A protein surface that mixes exposed aromatic rings with charged side chains poses a chemical problem: a binder must cover the greasy parts without stranding the charges away from water. One such surface belongs to the chi subunit of bacterial DNA polymerase III, the target here for a 91-residue helical minibinder.

Target sequence: MAEIQFFHLTEGPVVATLPVLLGRSLDRGWQVVVRGTDVGRLAALDLDLWRRDDGFLPHGLAGGPHDALQPVLLTAANDLPPCDCLICIDMATATASECAATARTVLIFDGNDMQALDHARAQWKALTGQGIPASYFAQEDGRWVKKAEKI

Starting binder: MSEKEFTEEELKAILRLKEIYFPLIDDIIESVRKEFGGKVTLEEVEEVIKELAEQGGEKAELLRELLEILAEHPKSFRKLLEHVLAVVKRQ

Predicted complex (target, then binder):
Amino acid sequence: MAEIQFFHLTEGPVVATLPVLLGRSLDRGWQVVVRGTDVGRLAALDLDLWRRDDGFLPHGLAGGPHDALQPVLLTAANDLPPCDCLICIDMATATASECAATARTVLIFDGNDMQALDHARAQWKALTGQGIPASYFAQEDGRWVKKAEKI
Amino acid sequence: MSEKEFTEEELKAILRLKEIYFPLIDDIIESVRKEFGGKVTLEEVEEVIKELAEQGGEKAELLRELLEILAEHPKSFRKLLEHVLAVVKRQ
């Protein structure tokens, strides 16, 4: 069942939020791709995720010798390996095809950045207009609370 | 929201972990497949890892180093087992 979930980030950086989503995905036995738009920012995220105190999250930046083993692969590429979950950050775009090919697509956007807001709104409109079910979540006291959906 | 910069010690530790983890996982996967094939339990994966860690040689020493690094976090060894199992089951 294809769907996209929009996460309106307002409390801290993506690296503080992403481990929970990744951990839940890995607990399901899923392969995850995290798509961003800047290799440098992805490389920094890769190192930050290895530093996490609250759990071990095996992962890697795409382009190394072990991409096929990665349960979580960080990439800026247009072509994606097969994955159960696609997480778009940093104004990366998901297509309707990609949403349909995964069990779950997530778009995390910076609520304090007008360009990120505009990008997320455009993605919502385009994907729901193509029949992809969508849900929208906002942060309240460190928790993700569903605020809207279109089925 | 604190830190973002890595100390030299933190960066060295992270790079060491990245350097040793995935090659060792490849070796563990190969050993699990050789002994149990694709039908394996988490408990059987754990047995293979323990056997490998008790051997002599450089790879066993690296594996013991990895296990010491992972022991600092309560869920880390289970995540290693789950990672191996997930890859073994996909083939």

All structures and outcomes below were computed, and none was measured at the bench. Each mutant was made from the best design so far, called the template, and compared with it.

The first replacement was His83Gln, in helix 4, where the histidine lay against the target's Pro58 and Pro71 and hydrogen-bonded to its Leu69 backbone. In predicted binding, the advantage went to the template by a wide margin. The mutant could not be placed reliably on the target, leaving no contacts to explain the loss.

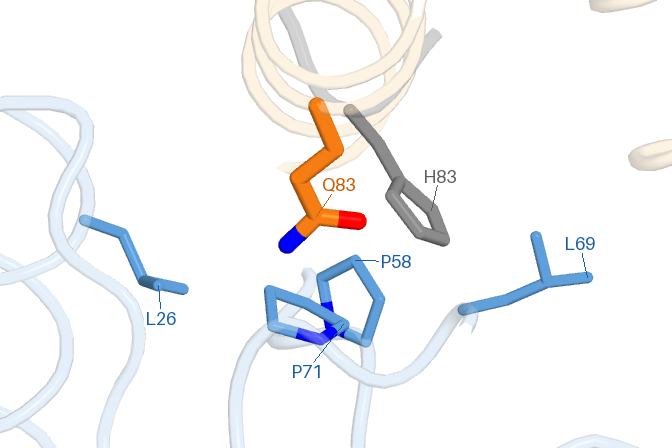
His83Gln overlaid on the template's pose, with the old side chain gray, the new one orange, and target Leu26, Pro58, Leu69 and Pro71 blue. Here and below, any dashes link polar atoms that lie close in one sampled model; a bond that most other predictions lack is treated as absent in the text.

Phe6Val/Glu10Asp/Pro23Lys changed a loop phenylalanine that covered target Leu47, Asp48 and Arg51, a helix 1 glutamate paired with that arginine, and a proline touching target His66. This mutant was predicted to perform far worse than the template. No dependable pose emerged. The shorter side chains may have fallen short of Arg51, but no single replacement could be blamed.

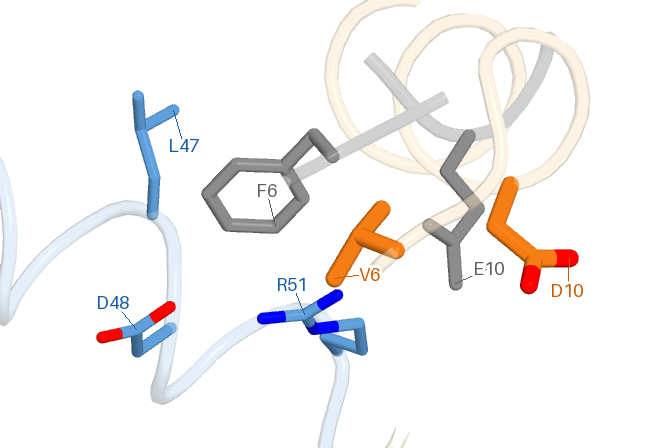
Phe6Val and Glu10Asp overlaid on the template's pose, beside target Leu47, Asp48 and Arg51.

Ser76Gly removed a small helix 4 side chain that rested on target Phe56. Versus the template, the mutant was predicted to be the stronger binder, and it became the new template. Glycine only grazed the ring, so the gain may have come from giving Phe56 more room.

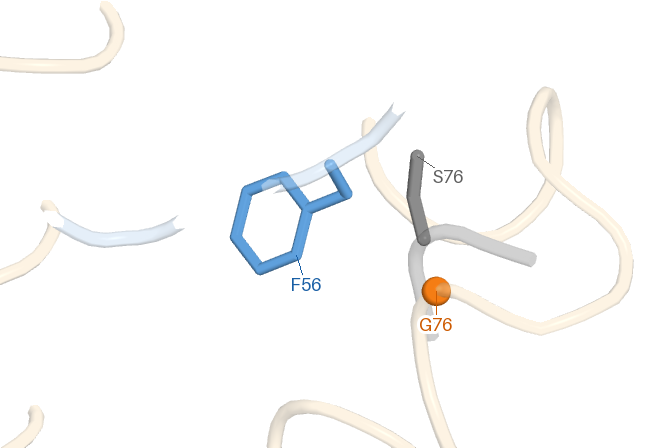
Ser76Gly beside target Phe56.

His83Gln was then tried on this template, where the histidine bonded to the target's Leu69 backbone and touched its Pro71. Modelled affinity fell. Glutamine lay against target Pro58 and Pro71 but made no hydrogen bond, a plausible reason for the drop.

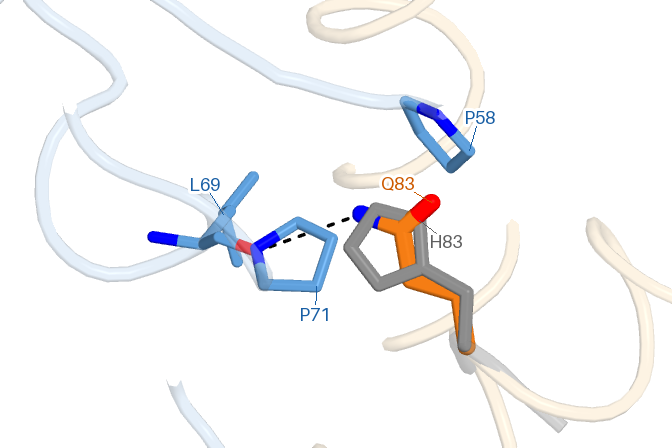
His83Gln among target Pro58, Leu69 and Pro71.

His73Asp put a negative charge on a binder loop position that had no consistent contact with the target. With it introduced, predicted affinity fell steeply. The resulting complex was too uncertain to show why.

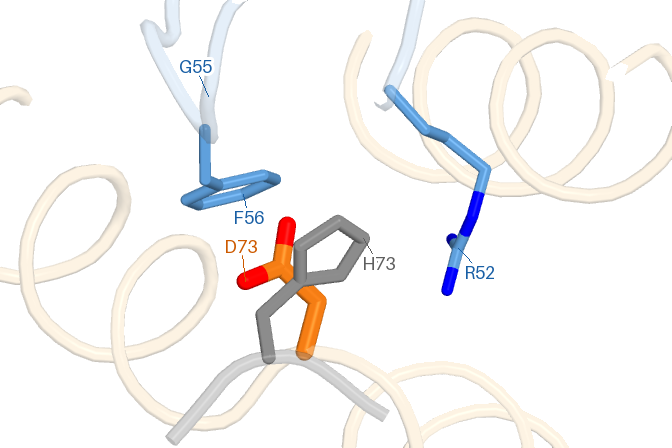
His73Asp overlaid on the template's pose, near target Arg52, Gly55 and Phe56.

Pro23Ala/Asp26Glu/His73Asp combined that loop replacement with two in helix 1, where the proline touched target His66 and the aspartate touched target Leu69. The computed advantage went strongly to the mutant, and all three replacements were carried forward.

The binder's Asp73 formed a salt bridge with target Arg52 and a hydrogen bond to the target's Phe56 backbone. Its Ala23 made no lasting contact, while the longer Glu26 reached both His66 and Leu69. Elsewhere, binder Leu17 gained target Arg52, and binder Tyr21 gained target Trp50 and a hydrogen bond to target Gln70. In exchange, the binder's Glu10 lost its salt bridge and its Phe22 left His66 and Gln70. Since His73Asp alone had fared badly, the helix 1 replacements probably mattered, perhaps by letting the helix settle differently once the rigid proline was gone.

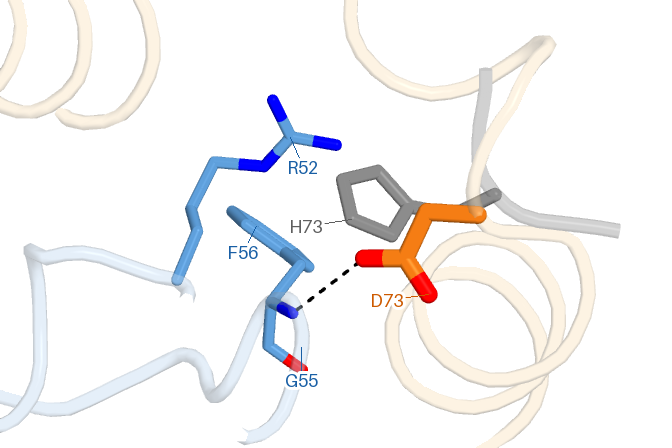
His73Asp with target Arg52, Gly55 and Phe56.

Ile14Val/Tyr21Glu/Arg90Pro came next. The isoleucine had leaned on target Trp50 and Arg51, the tyrosine had nestled among target Trp50, Phe56, Pro58 and Gln70, and the arginine, in the binder's tail, had hydrogen-bonded to target Gln31. In the prediction, the mutant performed much worse than the template. It had no trustworthy pose. Putting a carboxylate among aromatic rings was a likely cost, though it was never tested alone.

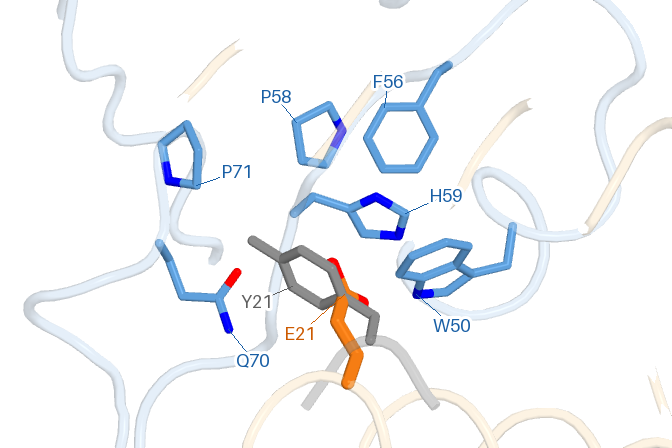
Tyr21Glu with target residues including Trp50, Phe56, Pro58 and Gln70.

Lys4Gly/Phe6Leu/Leu17Met altered a loop lysine that made a backbone hydrogen bond with target Arg51, the phenylalanine over target Leu47, Asp48 and Arg51, and a helix 1 leucine touching target Trp50, Arg52 and Phe56. The mutant was expected to be much the weaker binder. Glycine only brushed Arg51, the new leucine touched Arg51 alone, and methionine kept the aromatic rings but missed Arg52. The binder's Asp73 salt bridge and Arg90 hydrogen bond also disappeared, suggesting that several losses added up.

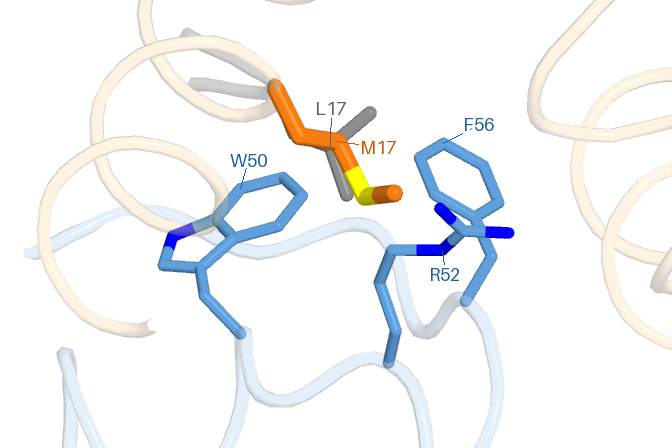
Leu17Met beside target Trp50, Arg52 and Phe56.

Phe6Leu alone removed the ring that spanned target Leu47, Asp48 and Arg51. Computed affinity fell, though less than in the triple mutant. Leucine again reached only Arg51, and binder Leu11 picked up a contact with Leu47. A broad, flat ring seemed to cover this patch better than a branched side chain did.

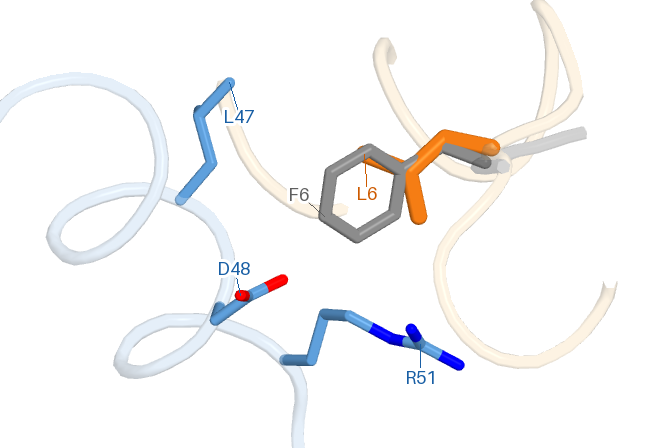
Phe6Leu beside target Leu47, Asp48 and Arg51.

Lys18Trp replaced a helix 1 lysine that formed a salt bridge with target Asp46 and lay along target Trp50. With tryptophan in place, modelled affinity dropped sharply. No reliable binding arrangement was found, and either the added bulk or the lost charge could have been responsible.

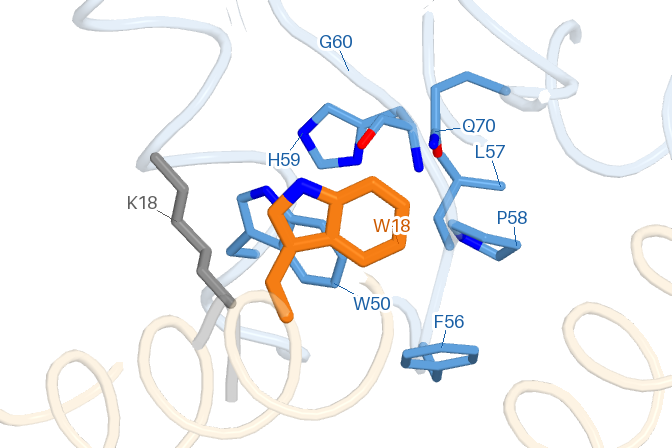
Lys18Trp overlaid on the template's pose, near target residues including Trp50, Phe56 and His59.

Lys18Leu put a smaller hydrophobic residue in the same spot beside target Asp46 and Trp50. Predicted binding heavily favored the template. This complex was also uncertain, but two such losses suggested that the missing positive charge mattered more than size. Lysine can offer both a hydrocarbon stem to a ring and a charged tip to a carboxylate.

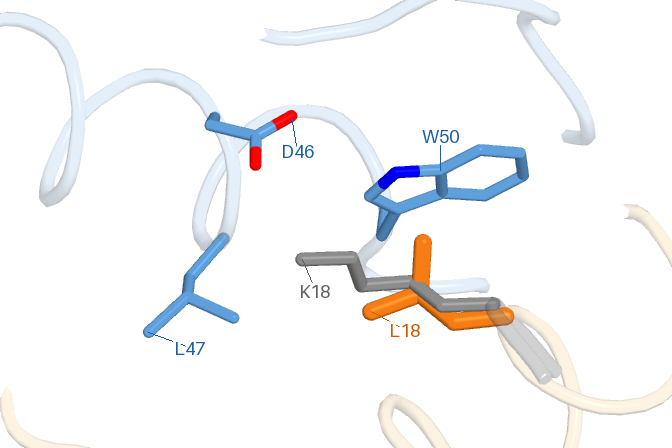
Lys18Leu with target Asp46, Leu47 and Trp50.

Glu54Lys reversed a charge in helix 2, at a position with no regular target contact. The mutant's predicted performance was on par with the template, which was retained. Lysine stayed off the interface too, probably explaining the tie, although binder Arg90 lost its hydrogen bond to target Gln31.

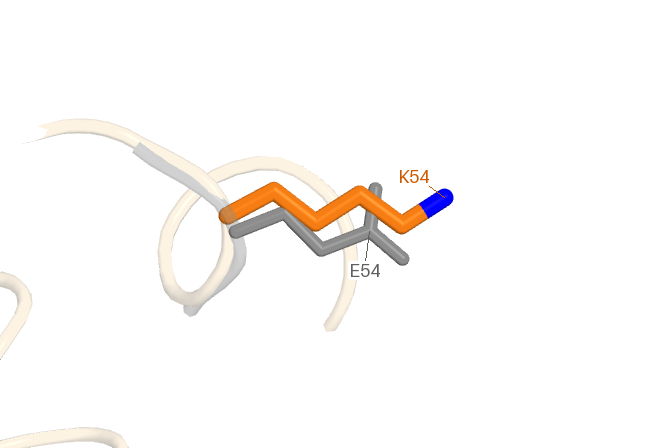
Glu54Lys, with no target residue near enough to be drawn.

Lys4Ser changed the lysine that made a backbone hydrogen bond with target Arg51 while holding a like charge close to it. The mutant was computed to be about as good a binder, so the template stayed. Serine hydrogen-bonded to target Asp48, while the binder's Asp73 salt bridge and Arg90 hydrogen bond were lost. The new bond and reduced repulsion may have offset those losses.

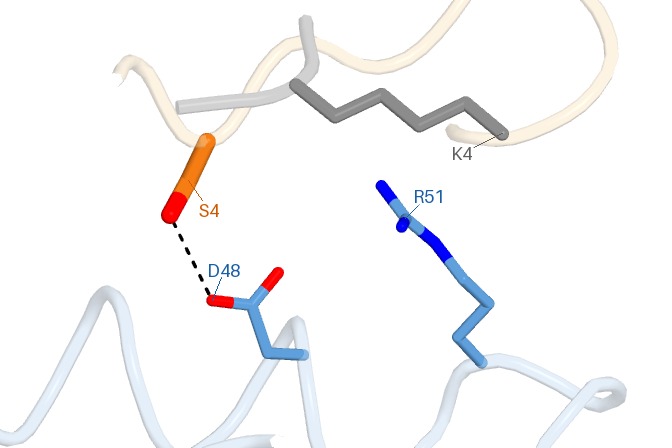
Lys4Ser near target Asp48 and Arg51.

Glu5Asp/Ile14Leu/Leu17Thr modified a loop glutamate that skimmed target Arg51, the isoleucine on target Trp50 and Arg51, and the leucine on target Trp50, Arg52 and Phe56. Expected affinity fell. Aspartate made no stable contact, the new leucine kept only Arg51, and threonine kept only Phe56. Uncovering Trp50 was a plausible cause, though binder Asp73 also lost its salt bridge.

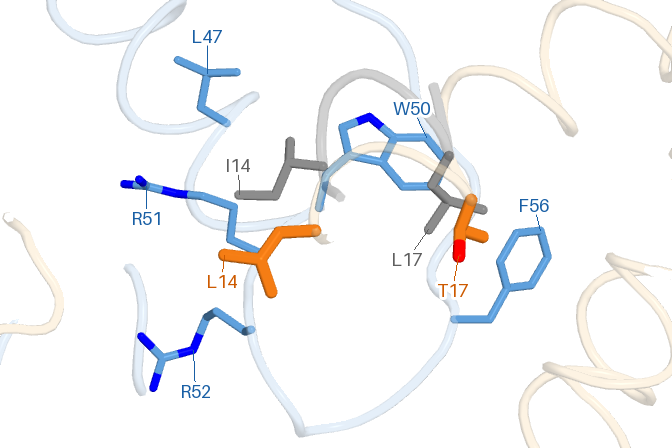
Leu17Thr and Ile14Leu with target Leu47, Trp50, Arg51, Arg52 and Phe56.

His83Gln was tried on the current template, where the histidine bonded to the target's Leu69 backbone and touched its Gln70 and Pro71. With glutamine introduced, predicted affinity rose, and the replacement was kept. This time glutamine preserved the hydrogen bond along with the Pro71 contact. Binder Glu10 regained its salbridge partner, target Arg51, and binder Ile25 and Lys79 met target His66 and Pro58, respectively. Meanwhile, the binder's Leu17 contact and Asp73 salt bridge with target Arg52 were lost, and its Glu26 left Leu69. Glutamine apparently helped only when the surrounding design positioned it to make the backbone bond.

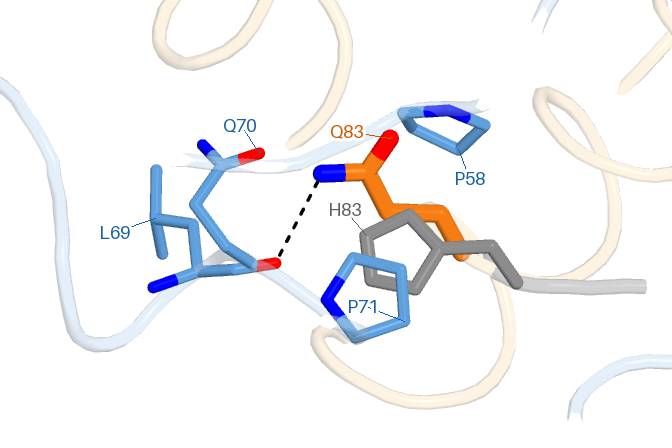
His83Gln among target Pro58, Leu69, Gln70 and Pro71.

The best design overall carried Pro23Ala/Asp26Glu/His73Asp/Ser76Gly/His83Gln. Its interface was modelled with confidence, and it was predicted to bind far better than the starting design.

Final binder: MSEKEFTEEELKAILRLKEIYFALIEDIIESVRKEFGGKVTLEEVEEVIKELAEQGGEKAELLRELLEILAEDPKGFRKLLEQVLAVVKRQ

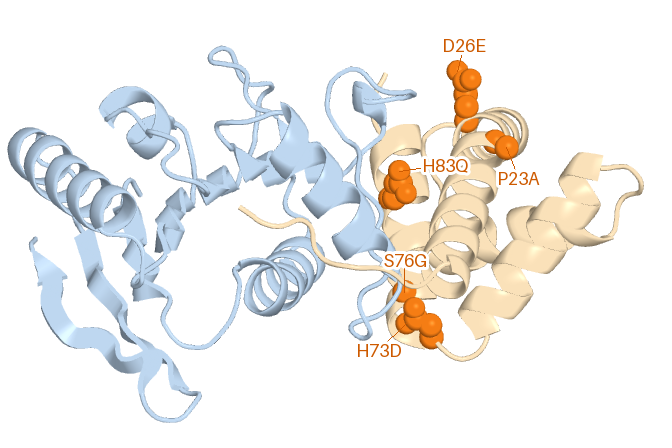
The final complex, with the target pale blue, the binder pale orange and the side chains that differ from the start as orange spheres.

Against this target, the predictions favored a hydrophobic face on helix 1, with binder Ile14, Leu17, Tyr21 and Phe22 gathered around target Trp50, and Leu17 and Tyr21 extending to target Phe56. Single replacements supported an aromatic ring at binder position 6, over target Leu47, Asp48 and Arg51, and a positive lysine at 18, facing target Asp46. They also favored glycine at 76 and a side chain at 83 able to hydrogen-bond to the target's Leu69 backbone. Alanine at 23, glutamate at 26 and aspartate at 73 were supported only as a set.

The changes to avoid, by the same predictions, were a hydrophobic residue at 18, a smaller side chain at 6 and, less certainly, short polar or acidic residues in the face covering Trp50. Positions 73 and 83 had to be judged in context, since the same replacement appeared in both better and worse mutants.